The starting design was a nanobody set against a Rap1a/Tai family immunity protein from an unclassified Mesorhizobium. All structures and binding effects described here came from computation, not measurement.

Target sequence: MQIHAWRKSICLALMLSATPANSQNIVAFITGNDLNDFCMQSPIQVFGYLEGLVDGEVFEPQHYCLPEGVQIRQLKEVTCRFLQDHPESRQQPAPSLVRMSFRAAWPCP

Starting nanobody sequence: QVQLVESGGGLVQVGGSLRLSCVVSGSTFSDKYIGWYRQAPGKRREMVADINPYNITVYAGSVKGRFTISRDNAKKTSYLQMNNVKPEDTGVYYCRLYDDDSYWGQGTQVTVSS

Backbone model:
Amino acid sequence: MQIHAWRKSICLALMLSATPANSQNIVAFITGNDLNDFCMQSPIQVFGYLEGLVDGEVFEPQHYCLPEGVQIRQLKEVTCRFLQDHPESRQQPAPSLVRMSFRAAWPCP
Amino acid sequence: QVQLVESGGGLVQVGGSLRLSCVVSGSTFSDKYIGWYRQAPGKRREMVADINPYNITVYAGSVKGRFTISRDNAKKTSYLQMNNVKPEDTGVYYCRLYDDDSYWGQGTQVTVSS
């Protein structure tokens, strides 16, 4: 919402004002349902998604502790099994489900 | 100062139930991950259960189906309901608040006796 305007009998109001959008809203592009569909129908997309997610968390506080030598296929198997086992949570953002699956498999000491 | 205080530990018979509580003060709560860990004598501290802000829960395989983690954001409290306890559940139970740093409670002893 950029320009506020209103109309009077002798003046023109051209726009409505609105409250500013919440500038800190977080957009999650896919849910657990979407990622579960990739697990079943397009596993290559899961590899790319997980690589991007893990790399994007490199500078975040550590929420899970991947072992040295872990393979991306292991991350995919953990993720997809968790999604299959938690259908009641799949409407949540995919990153939240993936993080929980890794915390369960590889908790930090 | 962030503080975590566990309570509800004690002696419980095999097959019995016990409910642990972890009260958090000095921090926001509803946006945090909360974990329960335990340490048996001579063993490493291990994750027992974890819950995130979306109420997604995970459990160690050894307790799945027997333990339930929950949270009450209004009371800044997490609960660990321990059902059908076994001797291997004996240990000191800790809660953990995940933030930029991790904060730990002092622990509460659980002893399972036959």

Residues are numbered sequentially along each chain, without an antibody scheme. The binder's CDR2 covered a largely helical patch around the target's Met100. Its Ile56 and Val58 lay against the target's Phe82 and Met100, while its Asp50 formed a salt bridge with the target's Arg103. Tyr33 in CDR1 and Tyr98 in CDR3 also leaned on that arginine, and the binder's Arg96 hydrogen-bonded to the backbone of the target's Cys108.

## Round 1: position 51

With valine in place of the binder's Ile51, computed binding went down. This CDR2 isoleucine only grazed the target's Met100, yet the variant could not be placed reliably. So faint a contact hardly explains the loss; isoleucine may instead have supported the loop.

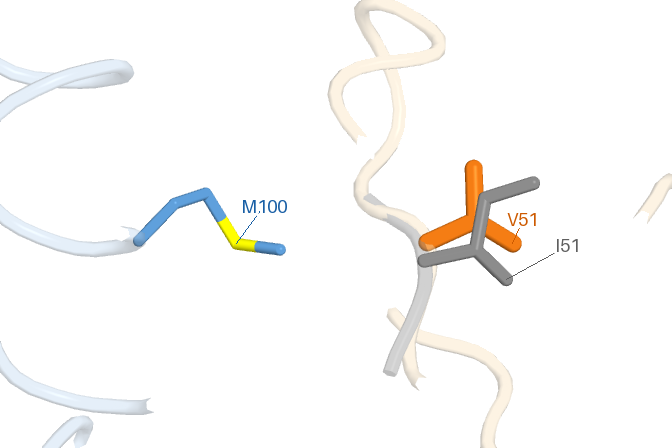
Valine in place of Ile51 near the target's Met100, with the old side chain gray, the new one orange and target residues blue. In every panel, a dashed line is a polar contact in that particular model; some don't hold up in repeat predictions, and the text doesn't count them.

## Round 2: positions 51 and 57

Tyrosine in place of Ile51 and asparagine in place of Thr57 were predicted to impair binding severely. Both original CDR2 residues brushed the target's Met100, and Thr57 also its His86. The bulky ring may have disturbed the loop, but no dependable complex emerged to show this.

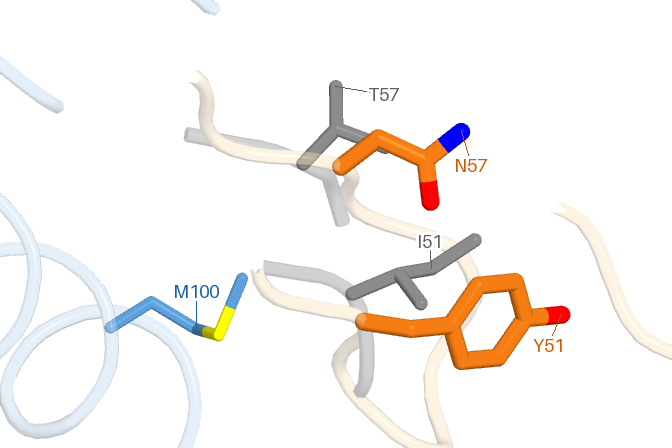
Tyrosine at binder position 51 and asparagine at 57, with the target's Met100.

## Round 3: positions 57 and 58

Valine in place of Thr57, with isoleucine in place of Val58, left the binder far less likely to bind, by the model. Val58 had nestled among the target's Phe82, Met100 and Ala104. The variant's position was uncertain, though a longer side chain could have crowded that spot.

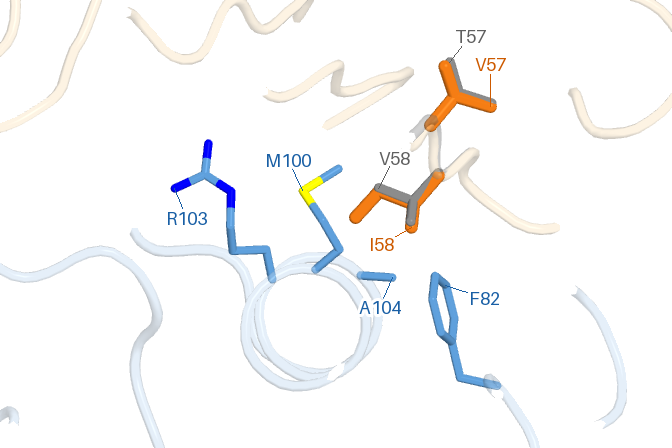
Valine at binder position 57 and isoleucine at 58, overlaid on the earlier pose beside the target's Phe82, Met100 and Ala104.

## Round 4: position 58

Glutamate in place of Val58 sent computed binding sharply down. No clear binding arrangement remained. Burying a carboxylate against the target's nonpolar Phe82, Met100 and Ala104 would strip it of water with little compensation, a plausible cause.

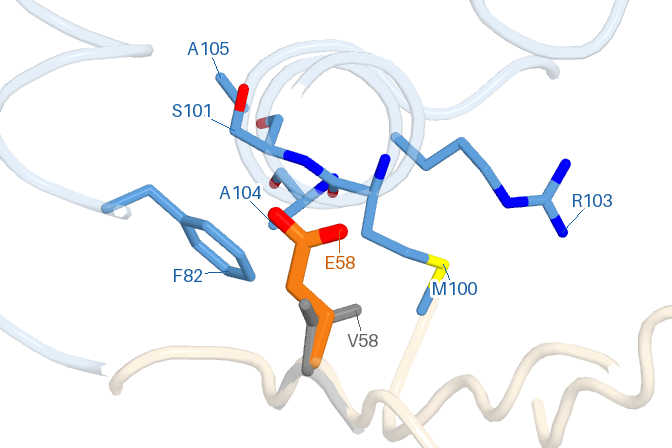
Glutamate at binder position 58, overlaid on the earlier pose near the target's Phe82, Met100 and Ala104.

## Round 5: positions 54 and 57

Histidine in place of Tyr54 and glutamate in place of Thr57 were expected to hurt badly. The CDR2 tyrosine had rested across the target's Gln92, Pro93 and Ser96, and the variant found no convincing fit. Either the smaller ring or the added charge could have been responsible.

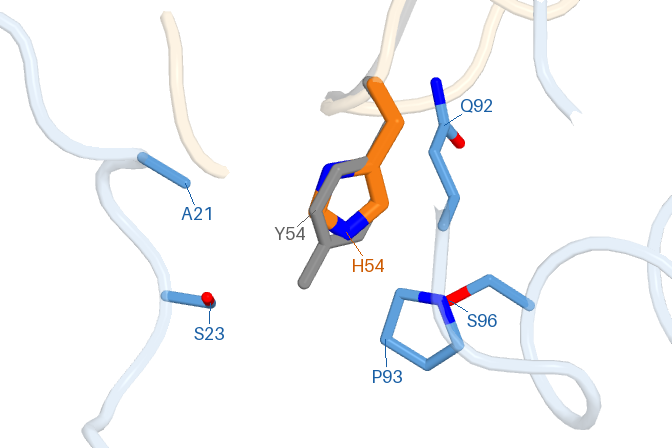
Histidine at binder position 54, with the target's Gln92, Pro93 and Ser96.

## Round 6: positions 52, 57 and 100

Aspartate in place of Asn52, valine in place of Thr57 and serine in place of the binder's Asp100 were predicted to improve binding. Asp52 still lay against the target's Met100, while Val57 and CDR3's Ser100 merely skimmed the target's His86 and Pro61, respectively.

Elsewhere, the binder's Tyr33 left the target's Arg99 and gained a hydrogen bond to its His63, and the binder's Tyr37 bonded to the target's Cys108 backbone. This suggested a subtle reseating, attributable to no single swap. All three were carried forward as the running best, and the tolerance of Val57 cast suspicion on Ile58 in round 3.

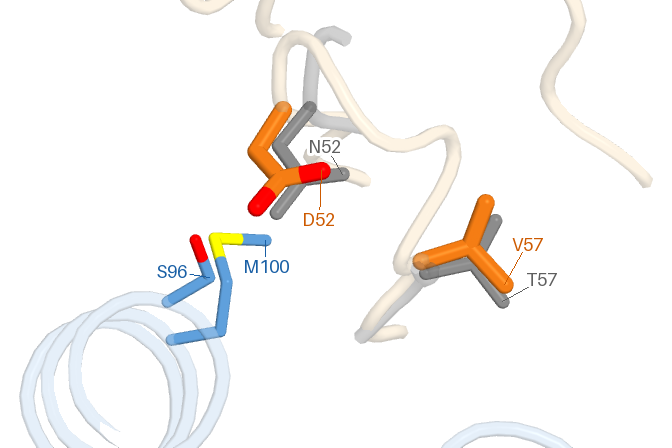
Aspartate at binder position 52 and valine at 57, with the target's Ser96 and Met100.

## Round 7: positions 52 and 56

Computed binding fell steeply with valine in place of Asp52 and methionine in place of Ile56. The isoleucine had fitted among the target's Phe82, Gln92, Ser96, Leu97 and Met100. The variant could not be positioned with confidence; a long, flexible chain at 56 or lost polarity at 52 may have spoiled the fit.

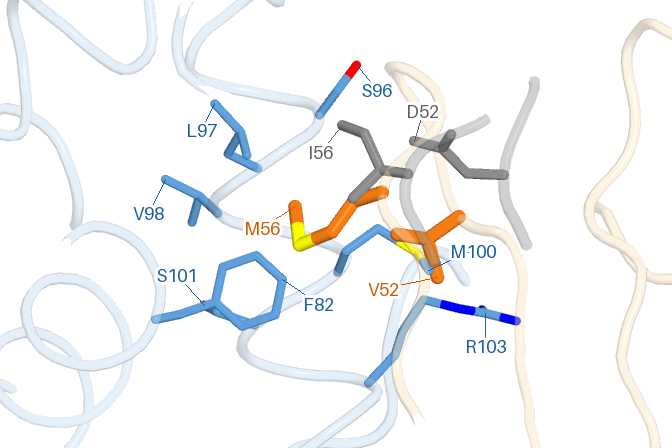
Valine at binder position 52 and methionine at 56, overlaid on the earlier pose by the target's Phe82, Ser96, Leu97 and Met100.

## Round 8: positions 51 and 98

Methionine in place of Ile51 and phenylalanine in place of Tyr98 were predicted to diminish binding. Met51 kept the faint touch on the target's Met100. The new ring stayed on the target's Arg103 but exchanged Cys108 for Gln62, and the binder's Tyr37 lost its hydrogen bond to Cys108. A looser hold on that loop may have contributed.

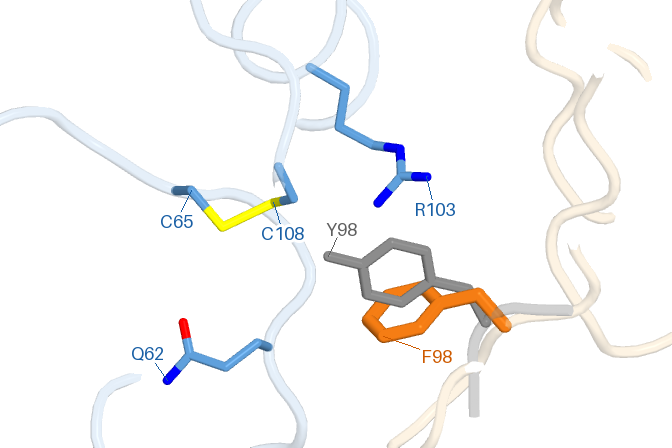
Phenylalanine at binder position 98, among the target's Gln62, Cys65, Arg103 and Cys108.

## Round 9: position 50

With isoleucine in place of Asp50, the design became much less likely to bind, by the model. The aspartate had touched the target's Met100 and paired with its Arg103. Isoleucine cannot balance that charge, which probably explains why no reliable complex was found.

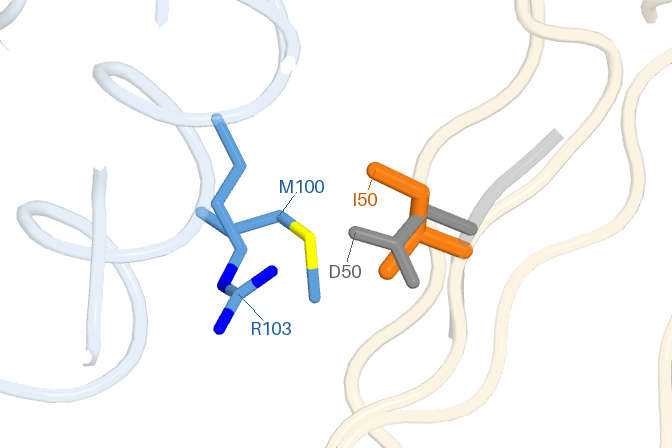
Isoleucine in place of the binder's Asp50, beside the target's Met100 and Arg103.

## Round 10: position 98

Tryptophan in place of Tyr98 was predicted to boost binding. Like the tyrosine, it lay against the target's Arg103 and Cys108, and its broader ring plausibly covered them better. The binder's Tyr54 also gained a backbone hydrogen bond to the target's Gln92. Trp98 joined the running best.

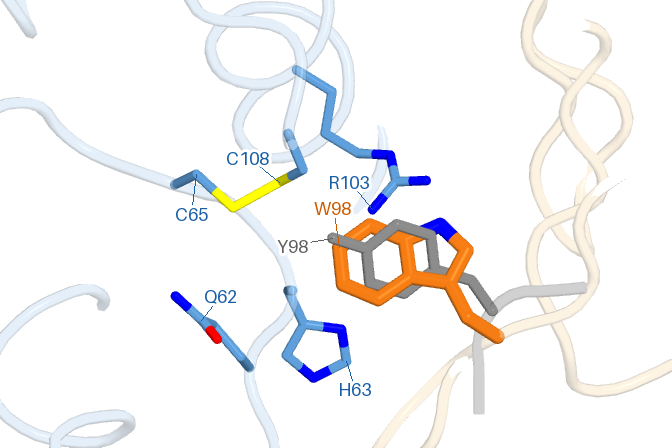
Tryptophan at binder position 98, with the target's Gln62, Cys65, Arg103 and Cys108.

## Round 11: positions 33, 51 and 52

Phenylalanine in place of Tyr33, leucine in place of Ile51 and glycine in place of Asp52 drove computed binding far down. The variant had no well-defined placement. Phenylalanine lacks the hydroxyl for bonding to the target's His63, and glycine has no side chain to meet its Met100, but their effects could not be separated from leucine's.

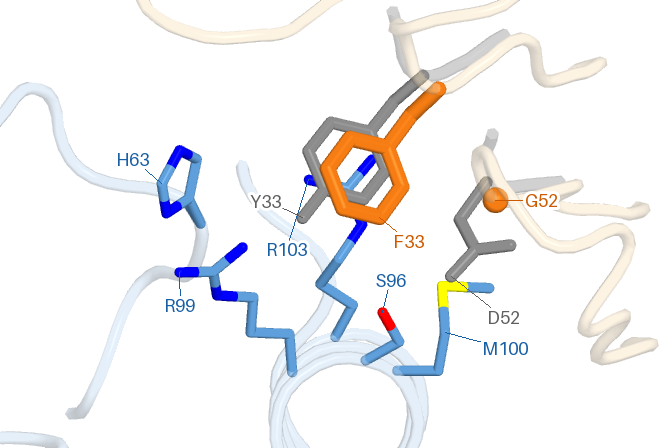
Phenylalanine at binder position 33 and glycine at 52, near the target's His63, Ser96 and Met100.

## Round 12: positions 52 and 56

Serine in place of Asp52 and proline in place of Ile56 were expected to hurt greatly. Both original residues had pressed on the target's Met100, and the new arrangement was unresolved. Proline restricts the backbone and may have distorted CDR2, though serine could share the blame.

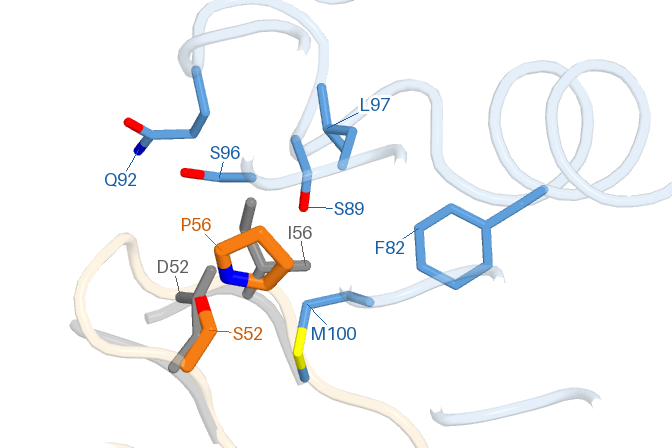
Serine at binder position 52 and proline at 56, overlaid on the earlier pose near the target's Phe82, Ser96 and Met100.

## Round 13: positions 33 and 54

Aspartate in place of Tyr33 and leucine in place of Tyr54 were predicted to impair binding heavily. Asp33 formed a salt bridge with the target's Arg103 but gave up His63 and Met100. Leu54 kept only the target's Pro93, losing Gln92 and Ser96. The new charge pair apparently could not replace what the two rings had supplied.

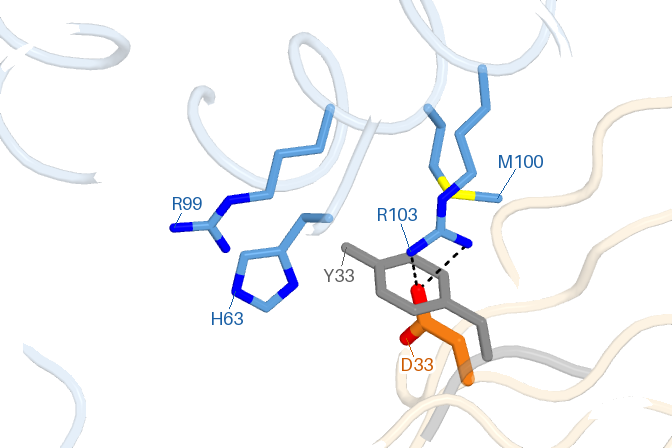
Aspartate at binder position 33, with the target's His63, Met100 and Arg103.

## Round 14: position 58

Alanine in place of Val58 lowered computed binding. It touched the target's Arg103 and Ala104 but no longer reached Phe82 or Met100. Together with the isoleucine and glutamate variants, this suggested a nonpolar site sized for valine.

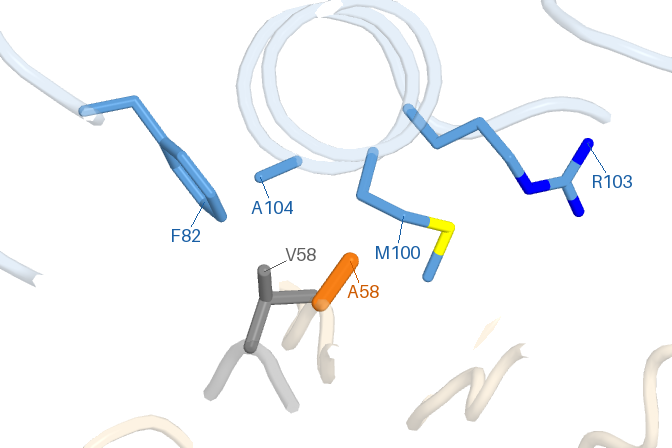
Alanine at binder position 58, facing the target's Phe82, Met100, Arg103 and Ala104.

## Round 15: positions 54 and 98

Serine in place of Tyr54, with aspartate in place of Trp98, was predicted to diminish binding greatly. Ser54 scarcely reached the target's Gln92, while Asp98 paired with its Arg103 but lost Cys108. The binder's Tyr33 switched its hydrogen bond from the target's His63 to Arg99, and framework Met47 left the target's Pro107. Again, a salt bridge seemed poor compensation for lost aromatic surface.

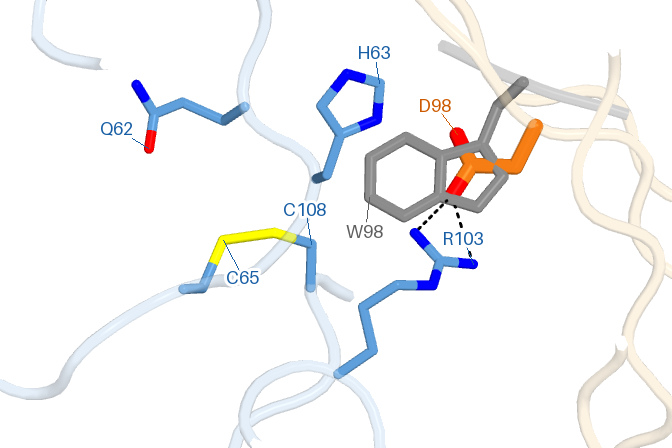
Aspartate at binder position 98, near the target's Arg103 and Cys108.

## Round 16: positions 33, 51 and 54

Phenylalanine in place of both Tyr33 and Ile51, plus leucine in place of Tyr54, made binding far less likely, by the model. No trustworthy fit remained. The swaps removed the hydroxyl facing the target's His63 and the ring over its Pro93, and added bulk within CDR2; any of these could have mattered.

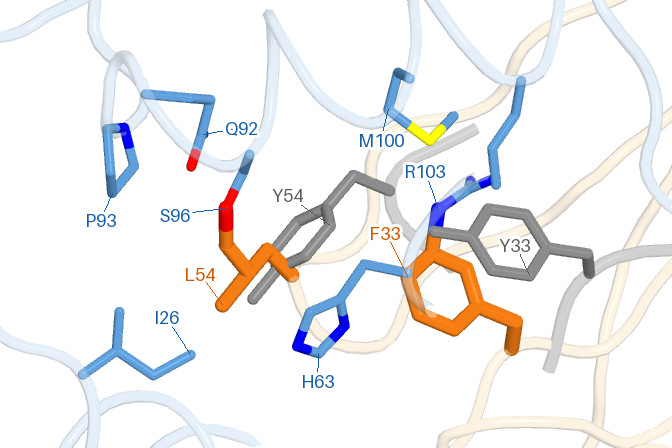
Phenylalanine at binder position 33 and leucine at 54, with the target's His63, Gln92, Pro93 and Met100.

## Round 17: position 33

Computed binding dropped sharply with tryptophan in place of Tyr33, and the complex became uncertain. Tyrosine had rested on the target's Met100 and Arg103 while bonding to its His63. The larger ring probably could not reproduce that combination of shape and hydrogen-bond geometry.

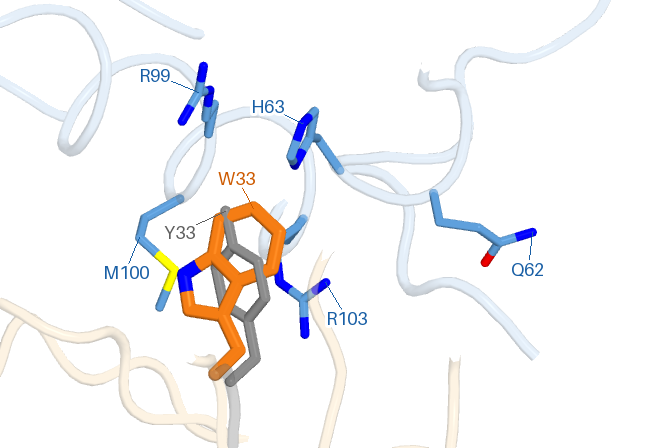
Tryptophan at binder position 33, among the target's His63, Arg99, Met100 and Arg103.

## Round 18: positions 56 and 99

Valine in place of Ile56 and glycine in place of the binder's Asp99 were expected to help. Val56 kept the target's Phe82, Gln92 and Met100, trading Ser96 and Leu97 for Ser89. In CDR3, Gly99 still brushed the target's Gln62 but no longer its Pro61.

New hydrogen bonds joined the binder's Asp52 to the target's Ser96, and its Trp98 to the target's Gln62 backbone. The smaller residues may have let both loops settle, though neither swap was tried alone. Both entered the running best.

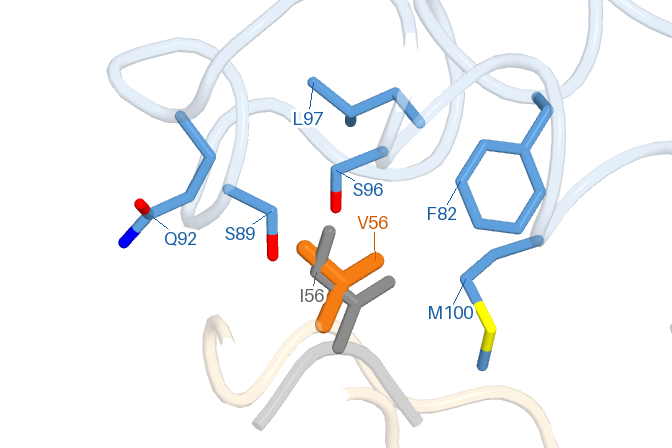
Valine at binder position 56, with the target's Phe82, Ser89, Gln92 and Met100.

## The resulting design

The best design overall carried Asp52, Val56, Val57, Trp98, Gly99 and Ser100. It was predicted to bind far better than the start, through a confidently modelled interface.

Final nanobody sequence: QVQLVESGGGLVQVGGSLRLSCVVSGSTFSDKYIGWYRQAPGKRREMVADIDPYNVVVYAGSVKGRFTISRDNAKKTSYLQMNNVKPEDTGVYYCRLWGSDSYWGQGTQVTVSS

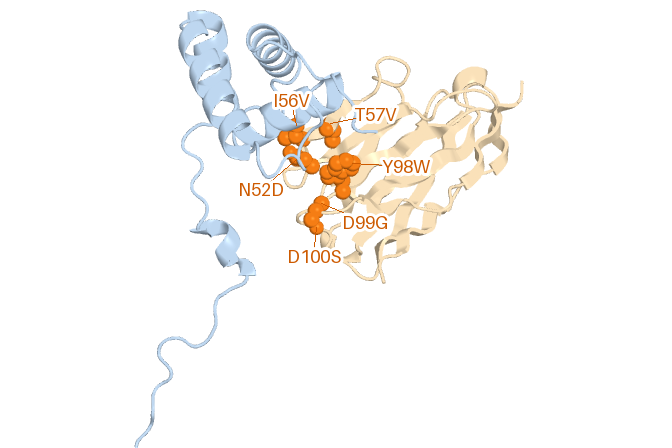
The whole final complex, with the target pale blue, the binder pale orange and side chains that differ from the start as orange spheres.

## What this target wants

The predictions favored compact, branched nonpolar residues at binder positions 56 and 58, against the target's Phe82 and Met100. Beside them, they favored aspartate at 50 to pair with the target's Arg103, and the best design used another at 52 to bond with the target's Ser96.

Aromatic residues framed this centre: Tyr33 reaching the target's His63, Tyr54 over its Gln92 and Pro93, and Trp98 against its Cys65 and Cys108. The binder's Met47 and Arg96, never varied, held the target's Pro107 to Pro109 stretch.

The predictions disfavored trading those rings for small or acidic residues, even for a new salt bridge. They also argued against removing the charge at 50, enlarging the ring at 33, and charging or resizing position 58. Every variant that replaced Ile51 had lower computed binding, so even a residue with little direct contact may be worth keeping.